Mutating a nanobody against a MoaD/ThiS family protein

The chemical problem at this site was to cover exposed hydrophobic side chains while satisfying a polar loop beside them and accommodating a glycine-ended tail with little to grip. The target was a MoaD/ThiS family protein from a Candidatus Bathyarchaeota archaeon, and the binder was a nanobody. Binding was never measured; every structure and outcome here was computed.

Target sequence: MVMKVKIKYGGLFSELTKKEGEELILDGESLNVSQLIAKLFNTYIDLAKFFENSPTKIFEYSMIFVNNKIVNPNEMSSTRLSGDDLVMFMPVVTGG

Starting nanobody: QVQLVESGGGLVQAGGSLRLSCAASGSDFNVVAQGWYRQAPGKQRELVATINVYGGTNYADSVKGRFTISRDNAKNTVYLQMNSLKPEDTAVYYCRHQIFEDVQMVSYWGQGTQVTVSS

Co-folded model of the target and the binder:
Amino acid sequence: MVMKVKIKYGGLFSELTKKEGEELILDGESLNVSQLIAKLFNTYIDLAKFFENSPTKIFEYSMIFVNNKIVNPNEMSSTRLSGDDLVMFMPVVTGG
Amino acid sequence: QVQLVESGGGLVQAGGSLRLSCAASGSDFNVVAQGWYRQAPGKQRELVATINVYGGTNYADSVKGRFTISRDNAKNTVYLQMNSLKPEDTAVYYCRHQIFEDVQMVSYWGQGTQVTVSS
């Protein structure tokens, strides 16, 4: 089964990937947010370097949303992705 | 729709303490940041303290070490513990909730609560 996930990159993710977004086609039947992050770190060396290959460091700089629902750090492995899901990486809000 | 209610303000002697609370009515919203702002008469509103969705905090230099922001997610409530109060802390204090919904950021503000610090 082929699954397609939509990704939007905000802030630091846009800078480090050089993209505003992409569609990622996956061959596996199941993928969670932790596995998605691992694939992005393997694809984008600047992203991996900045976050030191540590997915939890992402949350110092960014929020992760799946279909407009926030993903907390302890939920990455339990947040499963389905076809046409939207994953958004956005900078944390500092209150400005 | 979200409504914010501040409480805990009042008159206090310099060196004293107050705890402000800001409760949000409503449920099931993505709060991505909460904060306290203040406005003294004739001055612009200024940031006092913020807390983001993951617990990161930020403070104005003038209140660092004296004020502490915290929250209780179960009650949708943010707090500001104000210690070692000074007359220059006198202001109307406003809470702010920033909510993410439908790929948009929306801010809600309370009506404000007066804090007066006498010398």

In the starting model, binder Asn30 (CDR1) and Val103 (CDR3) hydrogen-bonded to target Asn68. Binder Tyr54 (CDR2) lay against target Phe59, Met63, Ile70, Pro73 and Val92 and hydrogen-bonded to the Val71 backbone. Binder Phe100 (CDR3) covered target Phe65, Asn68, Met88 and Met90, while binder Ala33 (CDR1) and Thr50 (CDR2) met the tail.

1. For p.Tyr54Leu + p.Val103Ile, the direction of predicted binding was steeply downward. No reliable placement of the nanobody emerged. Leucine lacked the ring and hydroxyl of binder Tyr54, a plausible cause, though the two mutations were not separated.

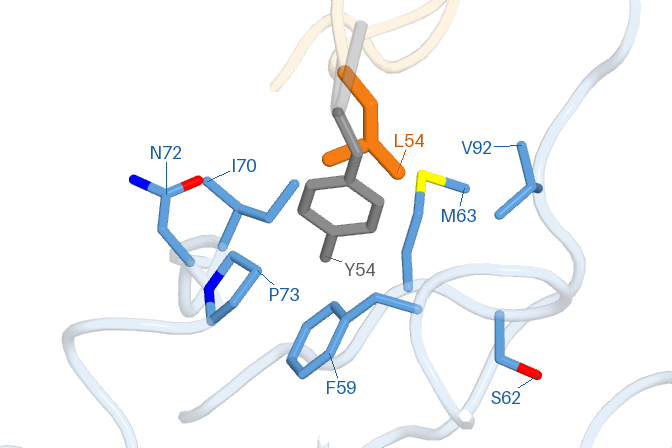
Close-up of p.Tyr54Leu, with the old side chain gray, the new one orange, and target residues including Phe59, Met63 and Pro73 blue. The close-ups each come from a single predicted structure, whose polar contacts are dashed; the description keeps to bonds found in a majority of the models.

2. Against the best design so far, still the starting one, p.Tyr54Ser was predicted to lose heavily on binding. The complex again could not be modelled with confidence. Serine kept a hydroxyl, suggesting that this hydrophobic patch needed the ring's bulk and reach.

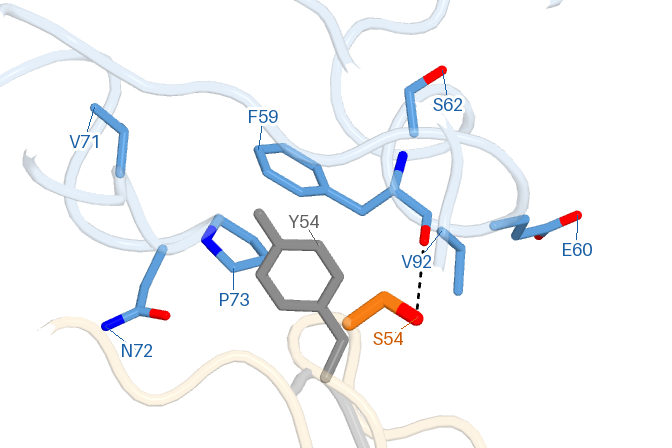
The p.Tyr54Ser site with target Phe59, Val71 and Pro73.

3. The p.Asn30Ser variant's modelled grip was about as tight as before. Serine kept the hydrogen bond to the target's Asn68 backbone, touched Ile70 and bonded to its backbone too. Binder Tyr54 lost target Ile70 and Val71, perhaps offsetting the gain. The starting design stayed.

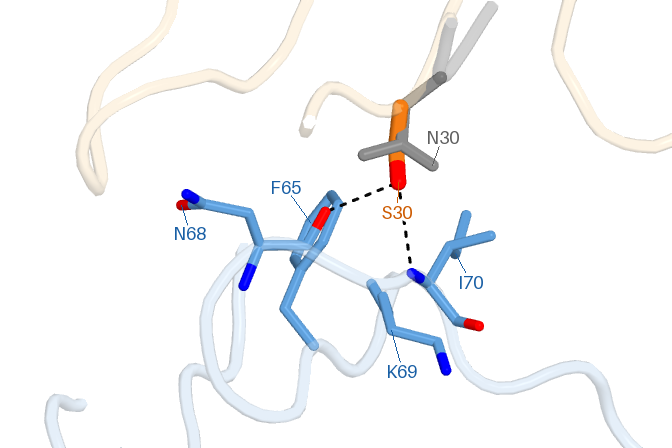
The p.Asn30Ser site with target Asn68 and Ile70.

4. Swapped into the starting design, p.Asn30Ser + p.Tyr54Trp boosted predicted binding, and both were carried forward. Binder Ser30 again reached target Ile70. Tryptophan spread over target Phe59, Met63, Ile70, Asn72 and Pro73, hydrogen-bonding to the backbone of Phe59 instead of Val71. Since serine alone had tied, the broad indole and its NH donor probably supplied the gain.

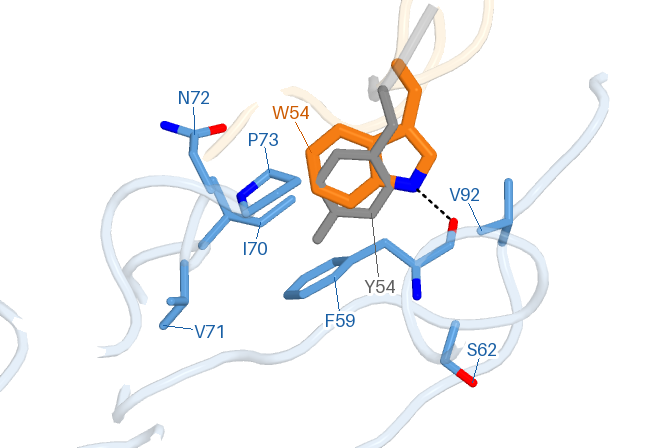
The p.Tyr54Trp site with target Phe59, Ile70 and Pro73.

5. Binding was computed for p.Ala33Val + p.Asn52Phe, which hurt it badly. Binder Ala33 and Asn52 had touched target Val93 and Val92, respectively, and the variant had no dependable pose. Crowding at the base of the tail was possible, but neither mutation was tested alone.

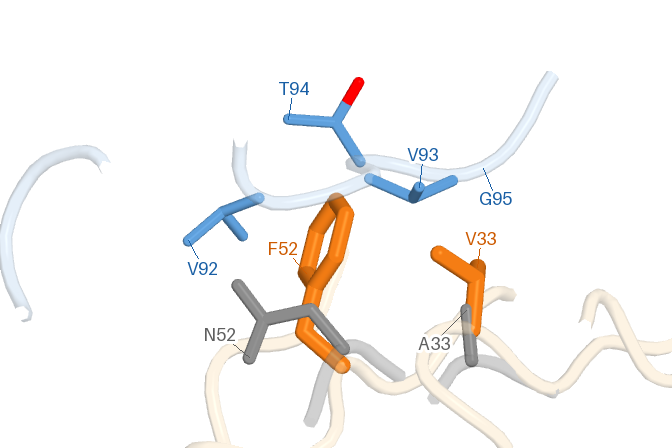
The p.Ala33Val + p.Asn52Phe variant laid onto the earlier pose, with target Val92 through Gly95.

6. With p.Asp28Met + p.Phe100Gly, expected binding went sharply downward, and the docking became uncertain. Binder Asp28 had only grazed target Asn68, whereas binder Phe100 had covered target Phe65, Asn68 and Met88. Stripping away that hydrophobic cover seemed the likelier cause.

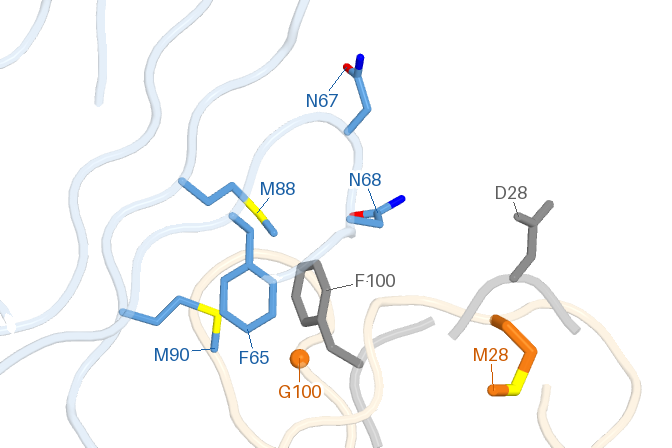
The p.Asp28Met + p.Phe100Gly sites with target Phe65, Asn68 and Met88.

7. Against the best design so far, p.Phe100Met + p.Asp102Asn won on predicted binding, and both were kept. Flexible, nonpolar methionine covered the same target residues as phenylalanine, while asparagine removed a charge and retained the main-chain bond to target Asn68. Binder Asp28 gained a backbone hydrogen bond to that residue, and binder Val103 reached target Asn67. Neither mutation could be credited alone.

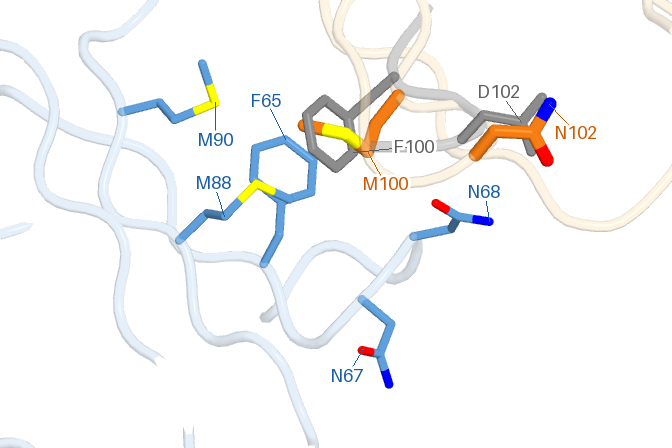
The p.Phe100Met + p.Asp102Asn sites with target Phe65, Asn68 and Met88.

8. The p.Trp54Met + p.Asn58Phe variant's predicted grip was far looser, with no trustworthy bound arrangement. Binder Asn58 had made no lasting contact, so suspicion fell on losing the indole, which had covered the target's Phe59 patch and bonded to its Phe59 and Ser62 backbones.

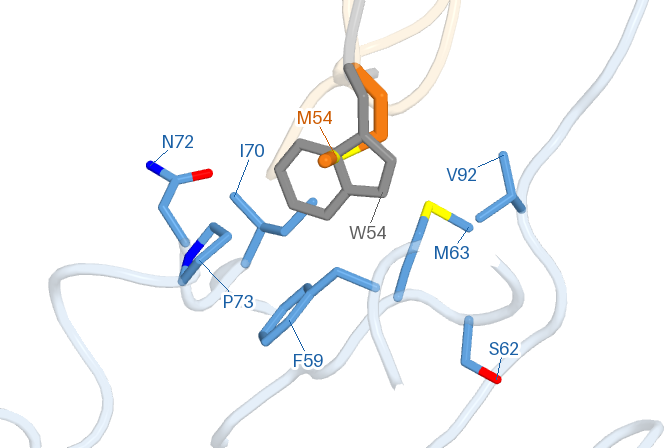
The p.Trp54Met site with target Phe59, Ser62 and Met63.

9. Introduced together, p.Ser30Leu + p.Val103His impaired modelled binding. Leucine still touched target Ile70 but, having no hydroxyl, lost serine's bonds to the Asn68 and Ile70 backbones. Histidine added a hydrogen bond to target Asn68, while binder Asp28 lost its own. The polar losses may have outweighed that addition.

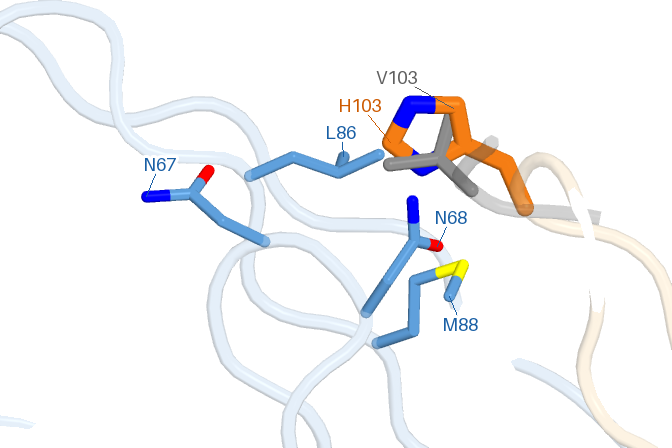
The p.Val103His site with target Asn68, Leu86 and Met88.

10. Binding was predicted for p.Val31Ile + p.Asn52Asp, which neither helped nor hurt, and the pair was dropped. Binder position 31 made no consistent contact with either side chain. Aspartate gave up asparagine's contact with target Val92, which therefore looked dispensable.

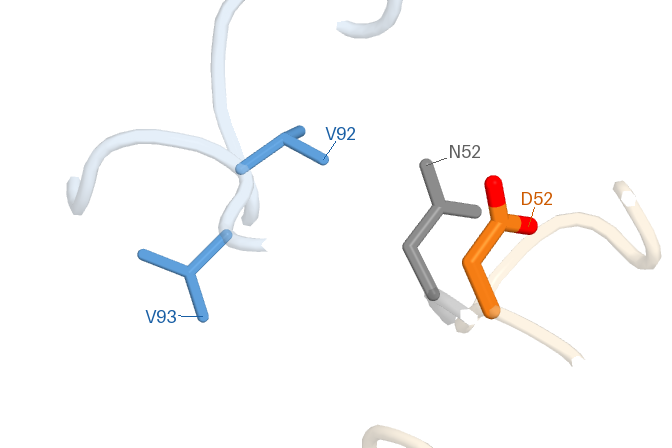
The p.Asn52Asp site with target Val92 and Val93.

11. For p.Val103Arg, predicted binding moved upward, and the mutation was kept. Arginine preserved valine's contacts with target Asn67, Asn68 and Leu86 and added hydrogen bonds to Asn67 and the Asp84 backbone. Its aliphatic stem apparently did valine's job while the guanidinium reached further acceptors.

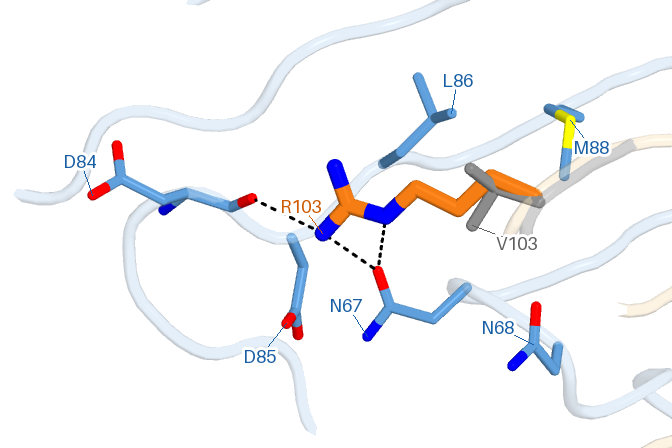
The p.Val103Arg site with target Asn67, Asp84 and Leu86.

12. Against the best design so far, p.Trp54Tyr lost on computed binding. Tyrosine held target Ser62 and Met63 and picked up Val92, but gave up Phe59, Ile70 and Pro73. Binder Tyr37 and Thr50 also lost hydrogen bonds to the tail. This lone reversion supported the idea that the larger ring fitted the patch better.

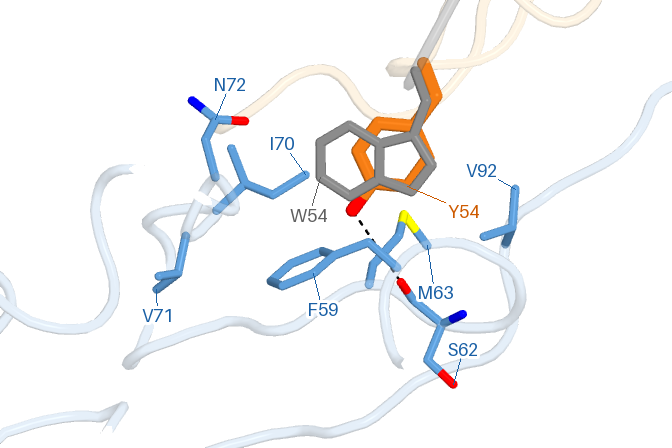
The p.Trp54Tyr site with target Phe59, Met63 and Val92.

13. The p.Ala33Tyr + p.Trp54Tyr variant's expected grip was much looser. Binder Tyr33 touched only target Val93, as alanine had, and binder Tyr54 lacked tryptophan's contacts with target Ile70 and Pro73. The drop exceeded that in step 12, suggesting that the added bulk was a burden in this setting.

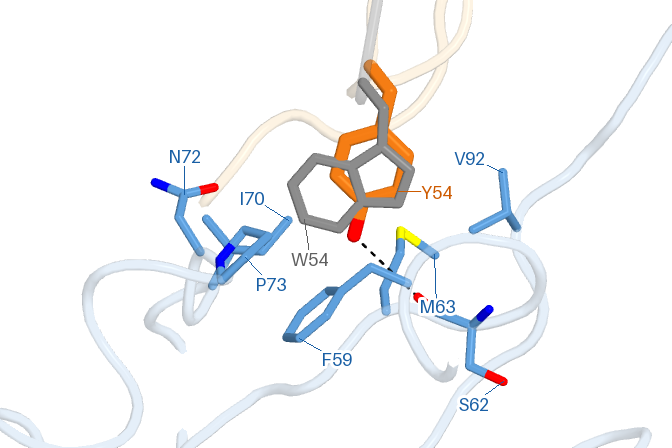
The p.Trp54Tyr site with target Phe59, Ser62 and Pro73.

14. Swapped into the best design so far, p.Ala33Tyr + p.Gln98Ile improved predicted binding, and both were retained. This time tyrosine extended from target Val93 along Thr94 and Gly95, although binder Tyr37 and Thr50 lost their bonds there. Isoleucine, like glutamine, only brushed target Val93. A flat ring may have suited the exposed tail backbone, but given step 13, any benefit seemed to depend on binder Ile98 or Trp54.

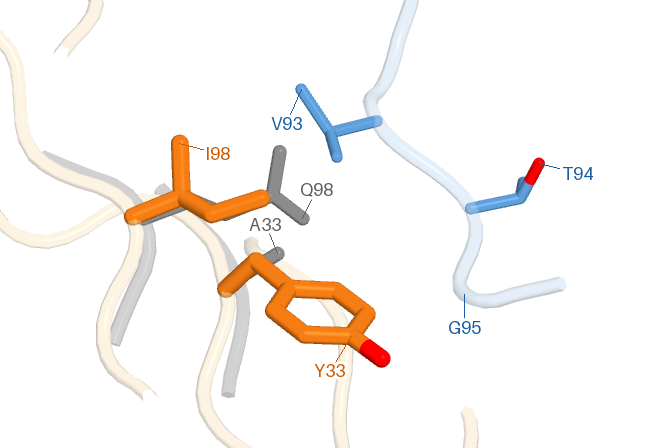
The p.Ala33Tyr + p.Gln98Ile sites with target Val93, Thr94 and Gly95.

15. Binding was modelled for p.Tyr33Leu + p.Trp54Tyr, which weakened it. Leucine kept target Val93 and Thr94 but missed Gly95. Binder Tyr54 lost target Pro73 and bonded to the backbone of Ser62 rather than Phe59. That reversion had already hurt alone, leaving leucine's share unclear.

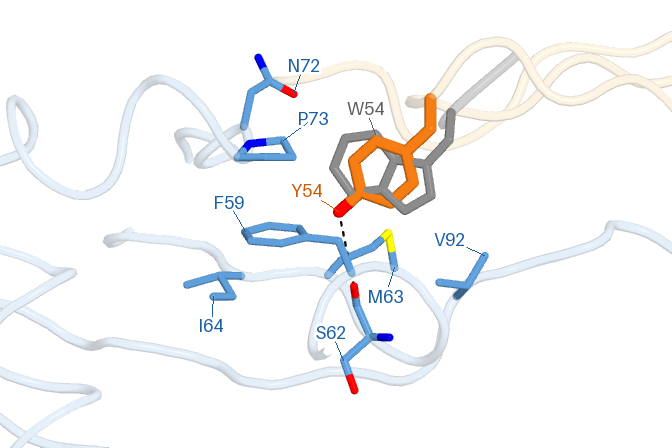
The p.Trp54Tyr site with target Phe59, Ser62 and Met63.

16. For p.Trp54Met, the predicted direction of binding was strongly downward. The nanobody adopted a different pose, in which methionine held none of tryptophan's contacts with target Phe59, Met63 and Pro73. Hydrophobicity alone was apparently insufficient, and this mutation could by itself have accounted for step 8.

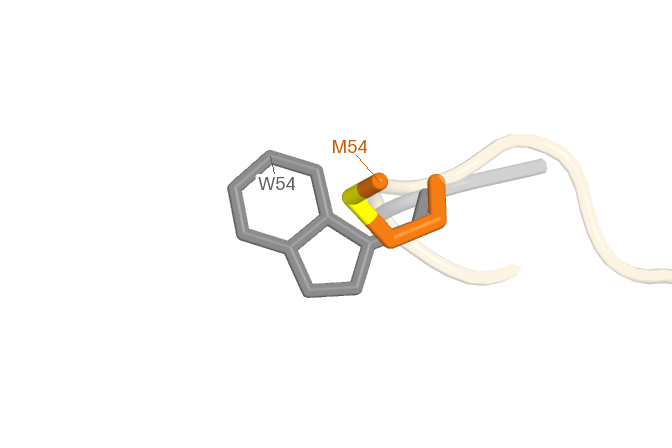
The p.Trp54Met site, with the old binder laid onto the new pose and no target residue near enough to draw.

17. Against the best design so far, p.Asn102Asp + p.Arg103Gly was expected to lose on binding. Both positions kept their main-chain bonds to target Asn68, but arginine's contacts with target Asn67, Asp84 and Leu86 vanished, and binder Asp28 let go of target Asn68. This agreed with step 11, though the restored negative charge may also have contributed.

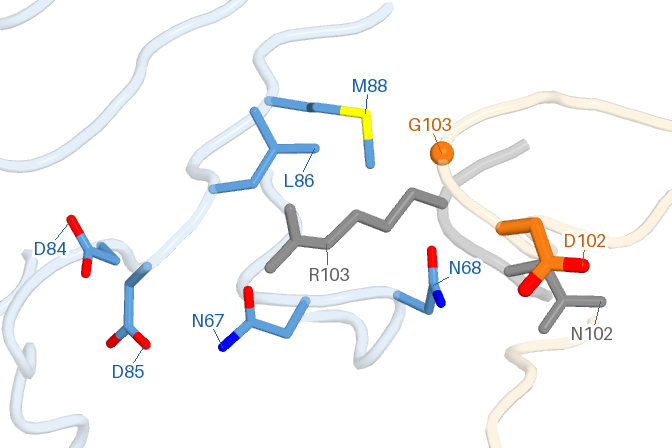
The p.Asn102Asp + p.Arg103Gly sites with target Asn67, Asn68 and Asp84.

18. The p.Tyr33Trp + p.Trp54Phe variant's computed grip was looser than before. Binder Trp33 kept the tail contacts and added a hydrogen bond to the target's Thr94 backbone. Binder Phe54 touched target Phe59 and Val92 but lost Met63, Pro73 and, lacking a side-chain donor, the bond to Phe59. Those losses probably dominated.

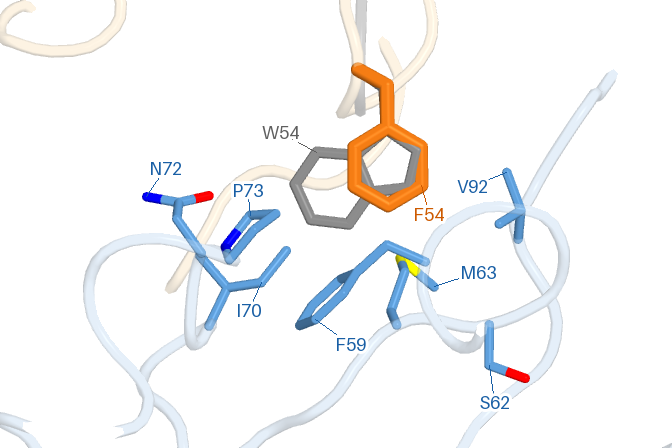
The p.Trp54Phe site with target Phe59, Met63 and Val92.

The best design overall came from step 14 and was predicted to bind far better than the start. It carried p.Asn30Ser + p.Ala33Tyr + p.Tyr54Trp + p.Gln98Ile + p.Phe100Met + p.Asp102Asn + p.Val103Arg.

Final nanobody: QVQLVESGGGLVQAGGSLRLSCAASGSDFSVVYQGWYRQAPGKQRELVATINVWGGTNYADSVKGRFTISRDNAKNTVYLQMNSLKPEDTAVYYCRHIIMENRQMVSYWGQGTQVTVSS

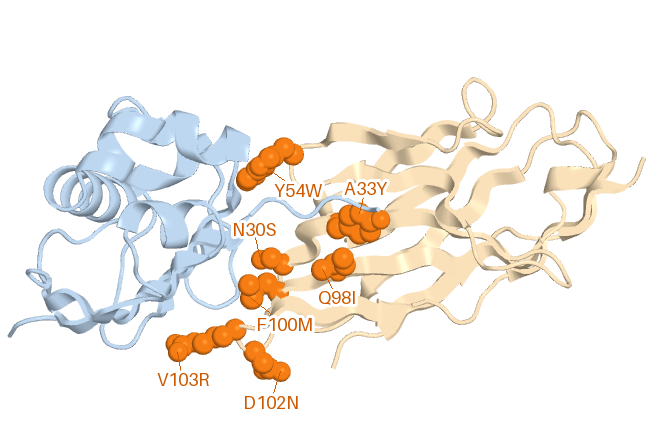
The whole final complex, target pale blue and binder pale orange, with side chains that differ from the start as orange spheres.

The predictions most clearly favored tryptophan at binder position 54, where a broad ring with a donor could cover target Phe59, Met63 and Pro73 and bond to the backbone. They also favored arginine at binder position 103, long enough to lie against target Leu86 and reach Asn67 and Asp84.

Other preferences rested on paired mutations: a small hydrogen-bonding serine at binder position 30 for the polar loop, hydrophobic Met100 with neutral Asn102 facing target Phe65, Met88 and Asn68, and binder Tyr33 with Ile98 along the tail. The models disfavored every smaller residue tried at binder position 54, especially nonaromatic ones, and variants carrying glycine at 100 or 103, leucine at 30 or phenylalanine at 52.